Q: What chemical problem does this site pose?

A: The target, an FAD-binding domain-containing protein from Alternaria sect. Alternaria, presents strands and glycine-rich loops flanked by charged residues. A binder has to cover this mixed surface without leaving polar groups short of partners. Every structure and outcome here is computed, with no experimental confirmation.

Q: The target sequence is: MDHQNKLRVIIVGSGLAGLTAARILREHHHVTVYERGDQTAATGGQGISISPNAVKILERIGYDREKAGAVPIYGYRSYDKEGNVKKDHEVDLKTRYGADQLTQKRSDFRDELMRLATAPSVELEIKGNPAHIVYDTKVVDLDAEEGRITLGDGTTAEADVVIG

The starting binder, a nanobody, is: QVQLQESGGGLVQPGGSLRLSCAASGRSISDYSMSWFRQAPGKEREFVAVASPGGDKTFYADSVQGRFTVSRDDAKNTVYLQMNSLKPEDTAVYYCAISFVFTRGGNYDYWGQGTQVTVSA

Predicted starting complex, target first:
């Protein structure tokens, strides 16, 4: 059957792309994520909109729009300065593209991706082990040929793959 | 950079009233639509109400039409939701959101943290 060995994977940063990569790679590999900041994320109110194609992928890997507080984009409405409706139409993205476009608070979206990366595998009904997040750890150098990173305290970590 | 802070939630009996506030900081809300959403446990977040720029037009979800009133005070950079004739099914965390897009809708550029409303006997 499949003889691919598990790799040691280091991901630099726990941003949206890093956490998504961690969720995908954890099924087959040992994943460690190094995050410069502490566990307390900045809590700005910024929204993020996720395209139908991304929603298809995320929901296949267990993204829960309810936990993320996401809403589908139904349509749009524009107004003039007097408050009159200038344009109002429905957009059926689910029929056209096979999935909704979702909007949610960026920090809630990141929290849901963090759950996907770090939740027990039995909860997600997948194989592998959760990704390990190492906070308060700055990556200051990368040796791609050796698969080695240097941390802010001068120590090193080694991996078969580094994603930065 | 906009911060939205909801307040005014609480416990109320069926048939009662509450007034929610959403104070904005970092930017004037005067040119943007301001919306309310809610999310009950185990359910998806749903639209409740929107006030147009200037406040002259309002739109409501069918489930709250006639009972809820959205308004805004642009001088105080605040939007309100007056909730009357409250029912147990109105129990939820209520969120405000702001949209900067005039020509394409559906995006909400900033969200608040939410305020809990509980309607129980």
């Amino acid at each position: 059957m499949d003889h691919q060995n598990k790799l040691r994977v280091i991901i630099v940063g726990s941003g949206l792309a890093g956490l998504t990569a961690a969720r995908i790679l954890r099924e087959h590999h040992h994943v460690t994520v190094y995050e410069r900041g502490d566990q307390t994320a900045a809590t700005g109110g910024q929204g993020i909109s996720i395209s139908p194609n991304a929603v298809k992928i995320l929901e296949r890997i267990g993204y829960d729009r309810e936990k993320a507080g996401a809403v589908p984009i139904y349509g749009y409405r524009s107004y003039d300065k007097e408050g009159n409706v200038k344009k109002d139409h429905e957009v059926d993205l689910k029929t056209r593209y096979g999935a909704d476009q979702l909007t949610q608070k960026r920090s809630d979206f990141r929290d849901e991706l963090m759950r996907l990366a770090t939740a027990p595998s039995v909860e997600l009904e997948i194989k592998g082990n959760p990704a390990h997040i190492v906070y308060d750890t700055k990556v200051v150098d990368l040796d791609a040929e050796e698969g080695r990173i240097t941390l802010g305290d001068g120590t090193t970590a080694e991996a078969d793959v580094v994603i930065g | 950079q906009v911060q939205l802070q909801e307040s005014g939630g609480g416990l109320v009996q069926p048939g009662g009233s509450l007034r929610l506030s959403c104070a904005a900081s970092g930017r004037s809300i005067s040119d943007y639509s301001m919306s309310w959403f809610r999310q009950a446990p185990g359910k998806e977040r749903e639209f409740v109400a929107v006030a147009s720029p200037g406040g002259d037009k309002t739109f409501y979800a069918d489930s709250v039409q006639g009972r809820f009133t959205v308004s805004r005070d642009d001088a105080k950079n605040t939007v309100y939701l007056q909730m009357n004739s409250l029912k147990p099914e109105d129990t939820a965390v209520y969120y405000c959101a702001i949209s900067f897009v005039f020509t394409r809708g559906g995006n909400y550029d900033y969200w608040g943290q939410g305020t809990q409303v509980t309607v129980s006997a």

How are variants compared?

A: Each is built on and compared with the reference, the best design so far. Numbering runs sequentially along each chain rather than by an antibody scheme.

Q: What happens to predicted binding in the Asn107His variant?

A: It likely goes up, and His107 is carried forward. In CDR3, Asn107 hydrogen bonds to the target's Ser49, whereas histidine only grazes Ser49 and Ile73. The binder's Trp111 also loses its packing against target Val71, so these contacts don't explain the gain.

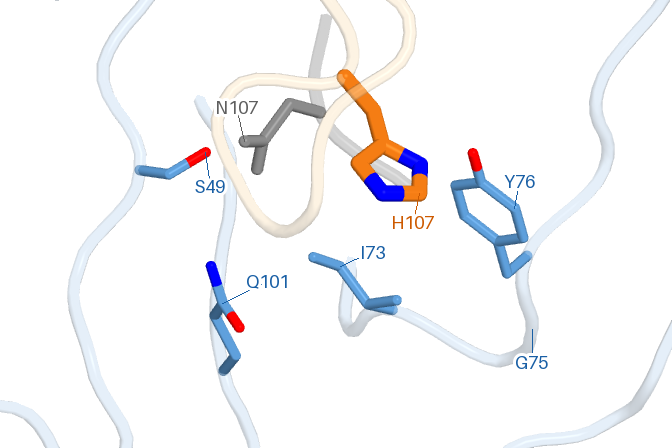
Asn107His near target Ser49 and Ile73, with the old side chain gray, the new one orange and target residues blue. The close-ups each come from a single predicted structure, whose polar contacts are dashed; a bond that most other predictions lack is treated as absent in the text.

Q: Is weaker binding expected with Pro53Gly, Asp56Pro and Tyr110Val together?

A: Yes, much weaker binding is predicted, and the reference stays. In CDR2, Pro53 rests on target Tyr79 and Asp56 brushes Glu82, while Tyr110 in CDR3 covers target Gly45 and Gln46. The variant has no reliable pose. Lost packing or altered loop shape could be responsible, but no single substitution can be blamed.

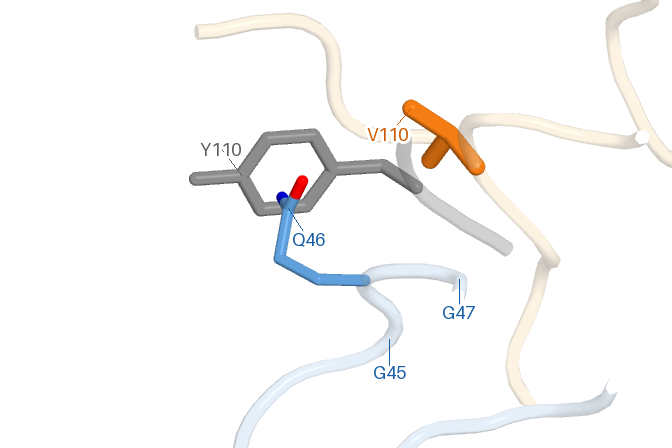
Tyr110Val beside target Gly45, Gln46 and Gly47.

Q: Were the binder to carry Asp56Ser, how would it fare?

A: Likely better than the reference, which it replaces. Aspartate lies at the edge of target Glu82, while serine hydrogen bonds to the backbone of Gly83. Removing a negative charge near a glutamate plausibly helps, as may the new bond, even though the binder's Phe59 loses its packing on target Tyr79.

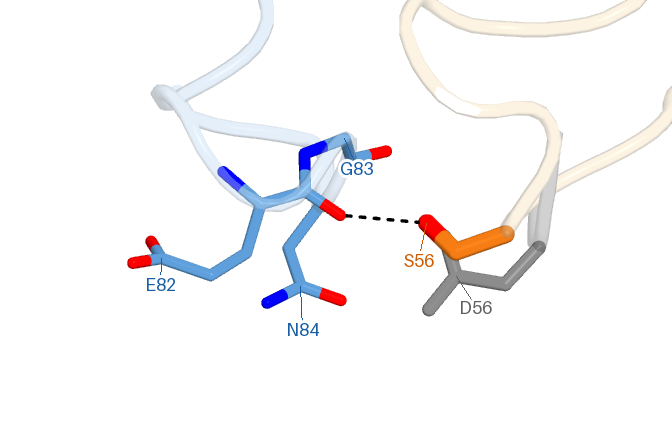
Asp56Ser beside target Glu82, Gly83 and Asn84.

Q: What do Ser33Phe, Gly105Phe and Tyr108Val together do to the modelled strength of the complex?

A: They are predicted to weaken it greatly and are dropped. In the reference, Ser33 of CDR1 sits against target Tyr79, while in CDR3 Gly105 skims target Ile73 and Tyr108 leans on Thr103. No dependable pose emerges, and this variant cannot separate the two added rings from the one removed.

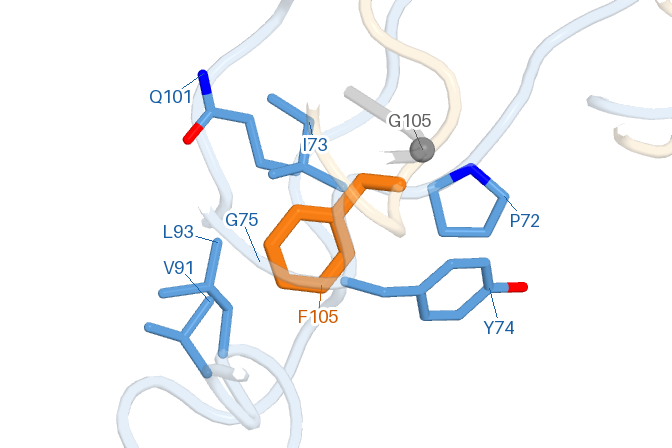
Gly105Phe, laid onto the earlier design's pose, near target Ile73, Tyr74 and Gly75.

Q: If you tried Val101Ala, what outcome would you anticipate?

A: Essentially no change in predicted binding, so the reference stands. Neither side chain at this CDR3 position keeps a steady hold on the target, which probably explains the tolerance. The binder's Trp111 loses contact with target Gln104 at no evident cost.

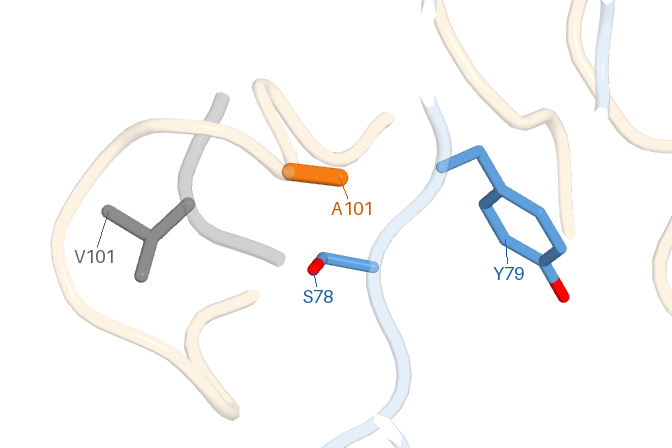
Val101Ala with target Ser78 and Tyr79.

Q: Is Ser33Phe alone expected to leave the target bound more firmly?

A: No, far less firmly in the prediction, and serine stays. The small side chain fits against target Tyr79, whereas phenylalanine yields no credible pose, perhaps for lack of room. This substitution could by itself account for the decline of the triple variant containing it.

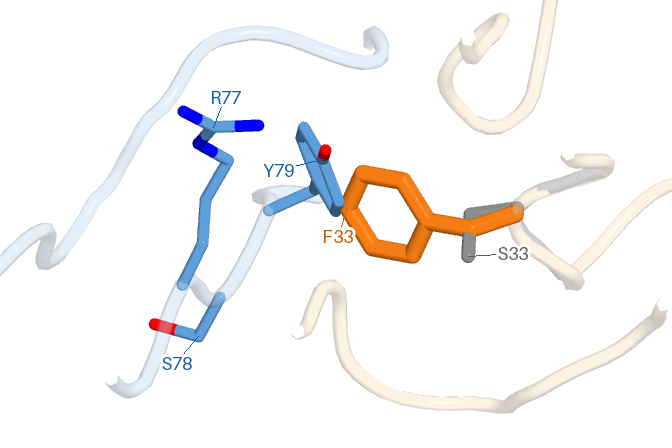
Ser33Phe, laid onto the earlier design's pose, beside target Arg77, Ser78 and Tyr79.

Q: What happens to predicted binding in the Tyr110His variant?

A: It likely drops sharply, so tyrosine is kept. Tyr110 lies over target Gly45 and Gln46, and with histidine the binder cannot be placed confidently. Glycine leaves flat backbone exposed, which a smaller, more polar ring may cover poorly.

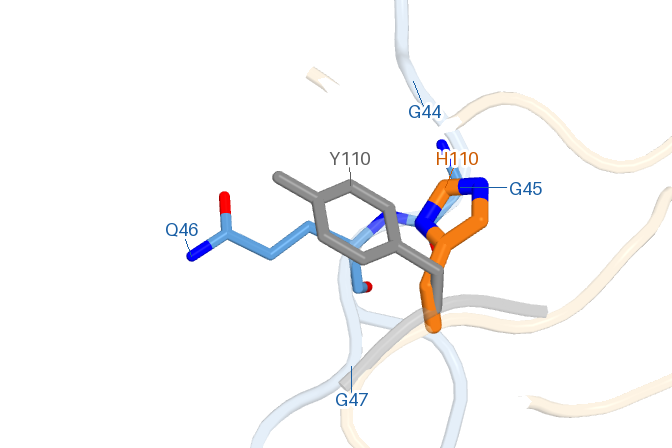
Tyr110His, laid onto the earlier design's pose, near target Gly45, Gln46 and Gly47.

Q: Is the Asp109Tyr variant predicted to bind less well than the reference?

A: Yes, far weaker binding is expected, and aspartate remains. Asp109 in CDR3 pairs backbone to backbone with target Gly47, and the variant has no trustworthy pose. Tyrosine has the same backbone groups, so its bulk or the lost charge may disturb the loop's shape.

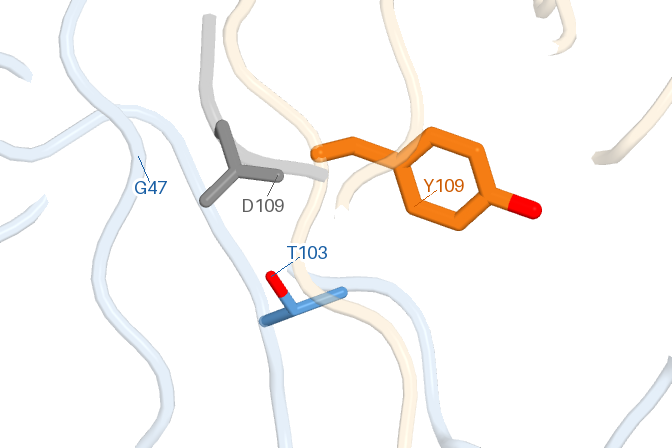
Asp109Tyr, laid onto the earlier design's pose, with target Gly47 and Thr103.

Q: Were the binder to carry Ser56Pro, Phe102His and Gly105Phe, how would it fare?

A: Likely on par with the reference, which is retained. Pro56 packs against target Gly83 where serine makes a hydrogen bond. In CDR3, His102 rests on target Ser78 as phenylalanine does, Phe105 meets Gly75 where glycine skims Ile73, and His107 gains contact with Gly47. Serine's bond thus looks replaceable, though gains and losses may cancel.

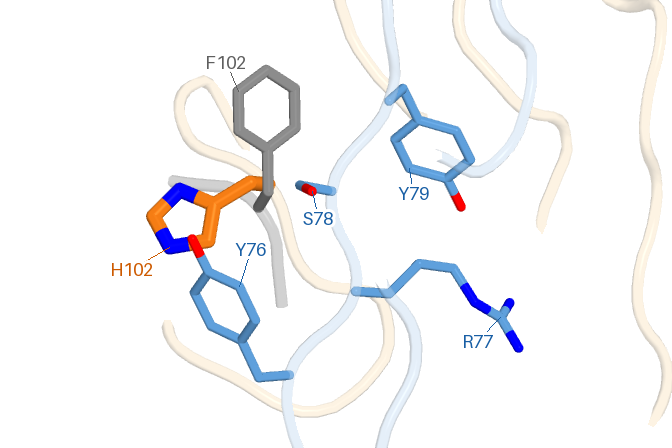
Phe102His near target Arg77, Ser78 and Tyr79.

Q: What do Val101Ala, Gly105Phe and Tyr108Val together do to the complex?

A: They are predicted to strengthen it, and all three enter the reference. Ala101 still has no steady contact, and Phe105 lightly touches target Gly75 and Tyr76 as well as Ile73. Where Tyr108 packs against target Thr103, Val108 hydrogen bonds to it through its own backbone. A smaller side chain may let the main chain approach, but the credit cannot be divided.

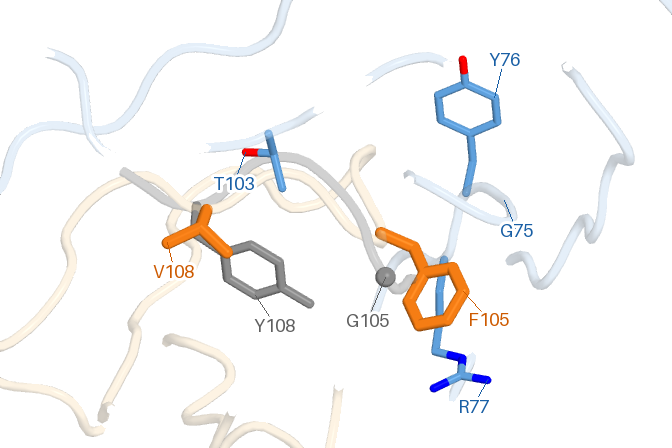
Gly105Phe and Tyr108Val, with the old binder laid onto the new pose, near target Gly75, Tyr76 and Thr103.

Q: If you tried Pro53Ala, Lys57Val and Tyr110Phe together, what would you anticipate?

A: A decline in predicted binding, so none is kept. Ala53 loses proline's contact with target Tyr79. Its CDR2 neighbour Val57 packs on target Tyr79 and Gly83, where lysine brushes Gly83 and Asn84. Phe110 still covers target Gly45 and Gln46, and Phe102 gains contact with Tyr79.

In the binder's framework, Gly42 and Lys43 lose their backbone hydrogen bonds to target Glu66, and Glu44 comes up against that like charge. Repulsion or the missing proline may contribute, but neither is isolated.

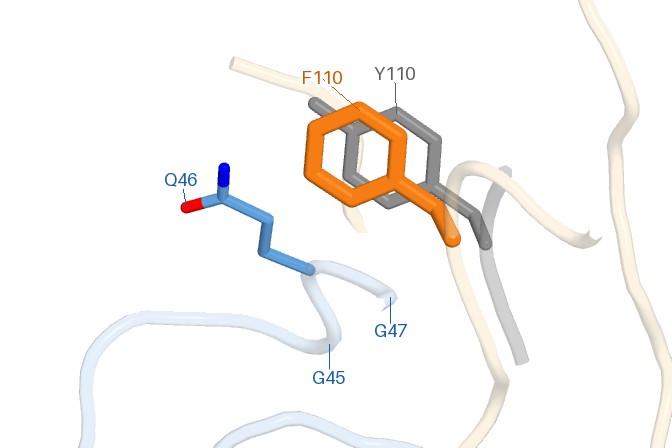
Tyr110Phe beside target Gly45, Gln46 and Gly47.

Q: Is Gly106Arg predicted to leave the target bound more firmly than the reference does?

A: No, it is modelled as bound much less firmly, and glycine stays. Gly106 in CDR3 lies lightly against target Ile73, Gly75 and Thr103, whereas arginine packs on Tyr76. The binder's Trp111 regains target Val71, but His107 comes off Ile48, and Gly42 and Lys43 lose their bonds to Glu66. The long side chain may force the loop to reseat.

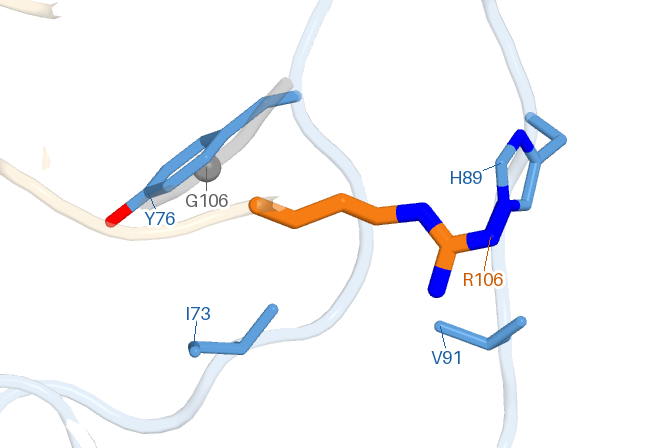
Gly106Arg, with the old binder laid onto the new pose, near target Ile73 and Tyr76.

Q: What happens to predicted binding with the reversion His107Asn?

A: It likely goes down, so histidine is retained. In this reference, His107 packs on target Ile48 and hydrogen bonds to Ser49, while asparagine only grazes Ser49, Ile73, Gln101 and Thr103. The binder's Tyr110 loses target Gly45, though Trp111 picks up Val71. Histidine is favored in both backgrounds, perhaps because its ring offers both surface and polar atoms.

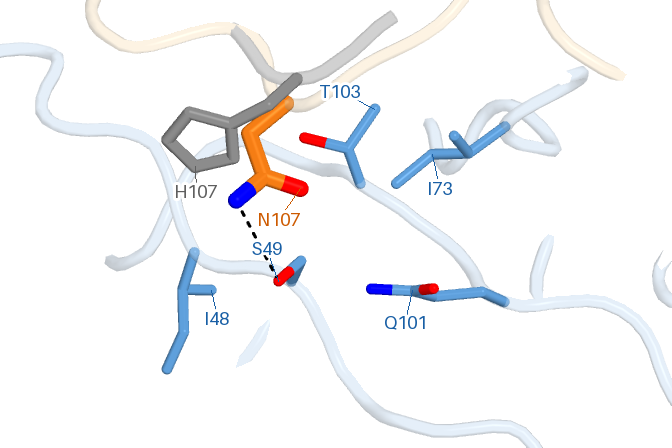
His107Asn near target Ile48, Ser49 and Thr103.

Q: Is the Phe102Leu variant expected to bind less well?

A: No, comparable binding is predicted, and the reference is unchanged. Both side chains only skirt target Arg77, Ser78 and Tyr79, so an aromatic ring seems unnecessary here.

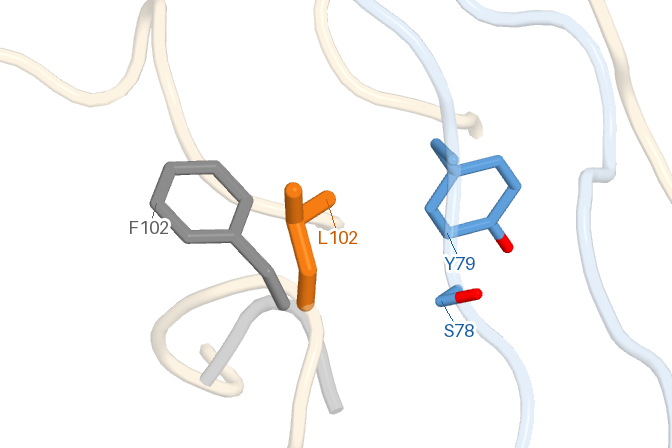
Phe102Leu beside target Ser78 and Tyr79.

Q: Were the binder to carry Arg104Gln, how would it fare?

A: Likely level with the reference, so arginine stays. Arg104 in CDR3 just reaches target Arg77. Glutamine packs against that residue, pairs with its backbone and hydrogen bonds to Tyr79, but the binder's Gly42 and Lys43 lose their bonds to target Glu66. The local gain may be offset by that distant loss.

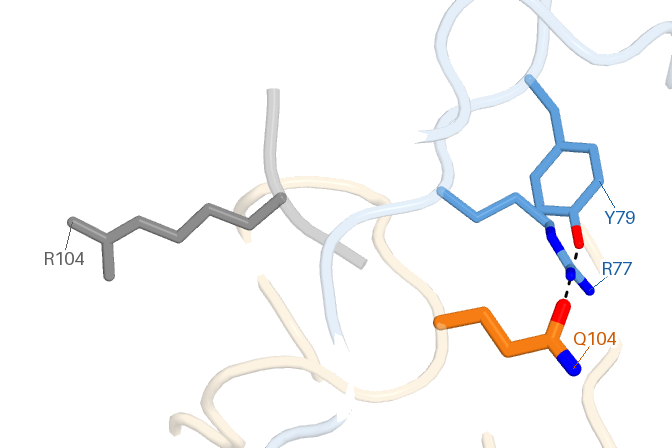
Arg104Gln, with the old binder laid onto the new pose, beside target Arg77 and Tyr79.

Q: Which design is best overall?

A: The one carrying Asp56Ser, Val101Ala, Gly105Phe, Asn107His and Tyr108Val. It has a confidently modelled interface and is predicted to bind far better than the start.

Its sequence is: QVQLQESGGGLVQPGGSLRLSCAASGRSISDYSMSWFRQAPGKEREFVAVASPGGSKTFYADSVQGRFTVSRDDAKNTVYLQMNSLKPEDTAVYYCAISFAFTRFGHVDYWGQGTQVTVSA

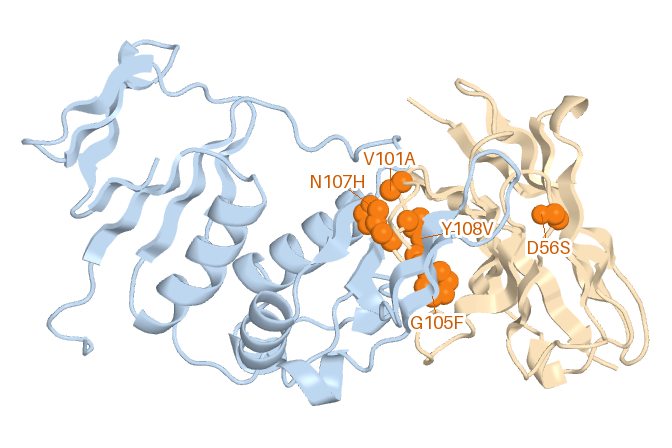
The whole final complex, target pale blue and binder pale orange, with side chains that differ from the start as orange spheres.

Q: What does this target want from a binder?

A: The predictions favor a close fit along binder residues 107 to 111. His107 meets target Ile48 and Ser49, and the backbones of Val108, Asp109 and Trp111 bond to target Thr103, Gly47 and Gly45, respectively. Position 110 seems to need a broad aromatic ring over target Gly45 and Gln46.

In CDR2, the favored design has Ser52 and Pro53 against target Tyr79, Phe59 on Arg77, and an uncharged residue at 56 beside Glu82 and Gly83. The framework's Phe37 and Arg45 cover target Val71, while Gln39, Gly42 and Lys43 bond to Glu66. Binder positions 101, 102 and 104 tolerate the substitutions tried.

The predictions favor keeping the binder's Ser33 and Gly106 small, and avoiding tyrosine at 109, histidine at 110 and a negative charge at 56.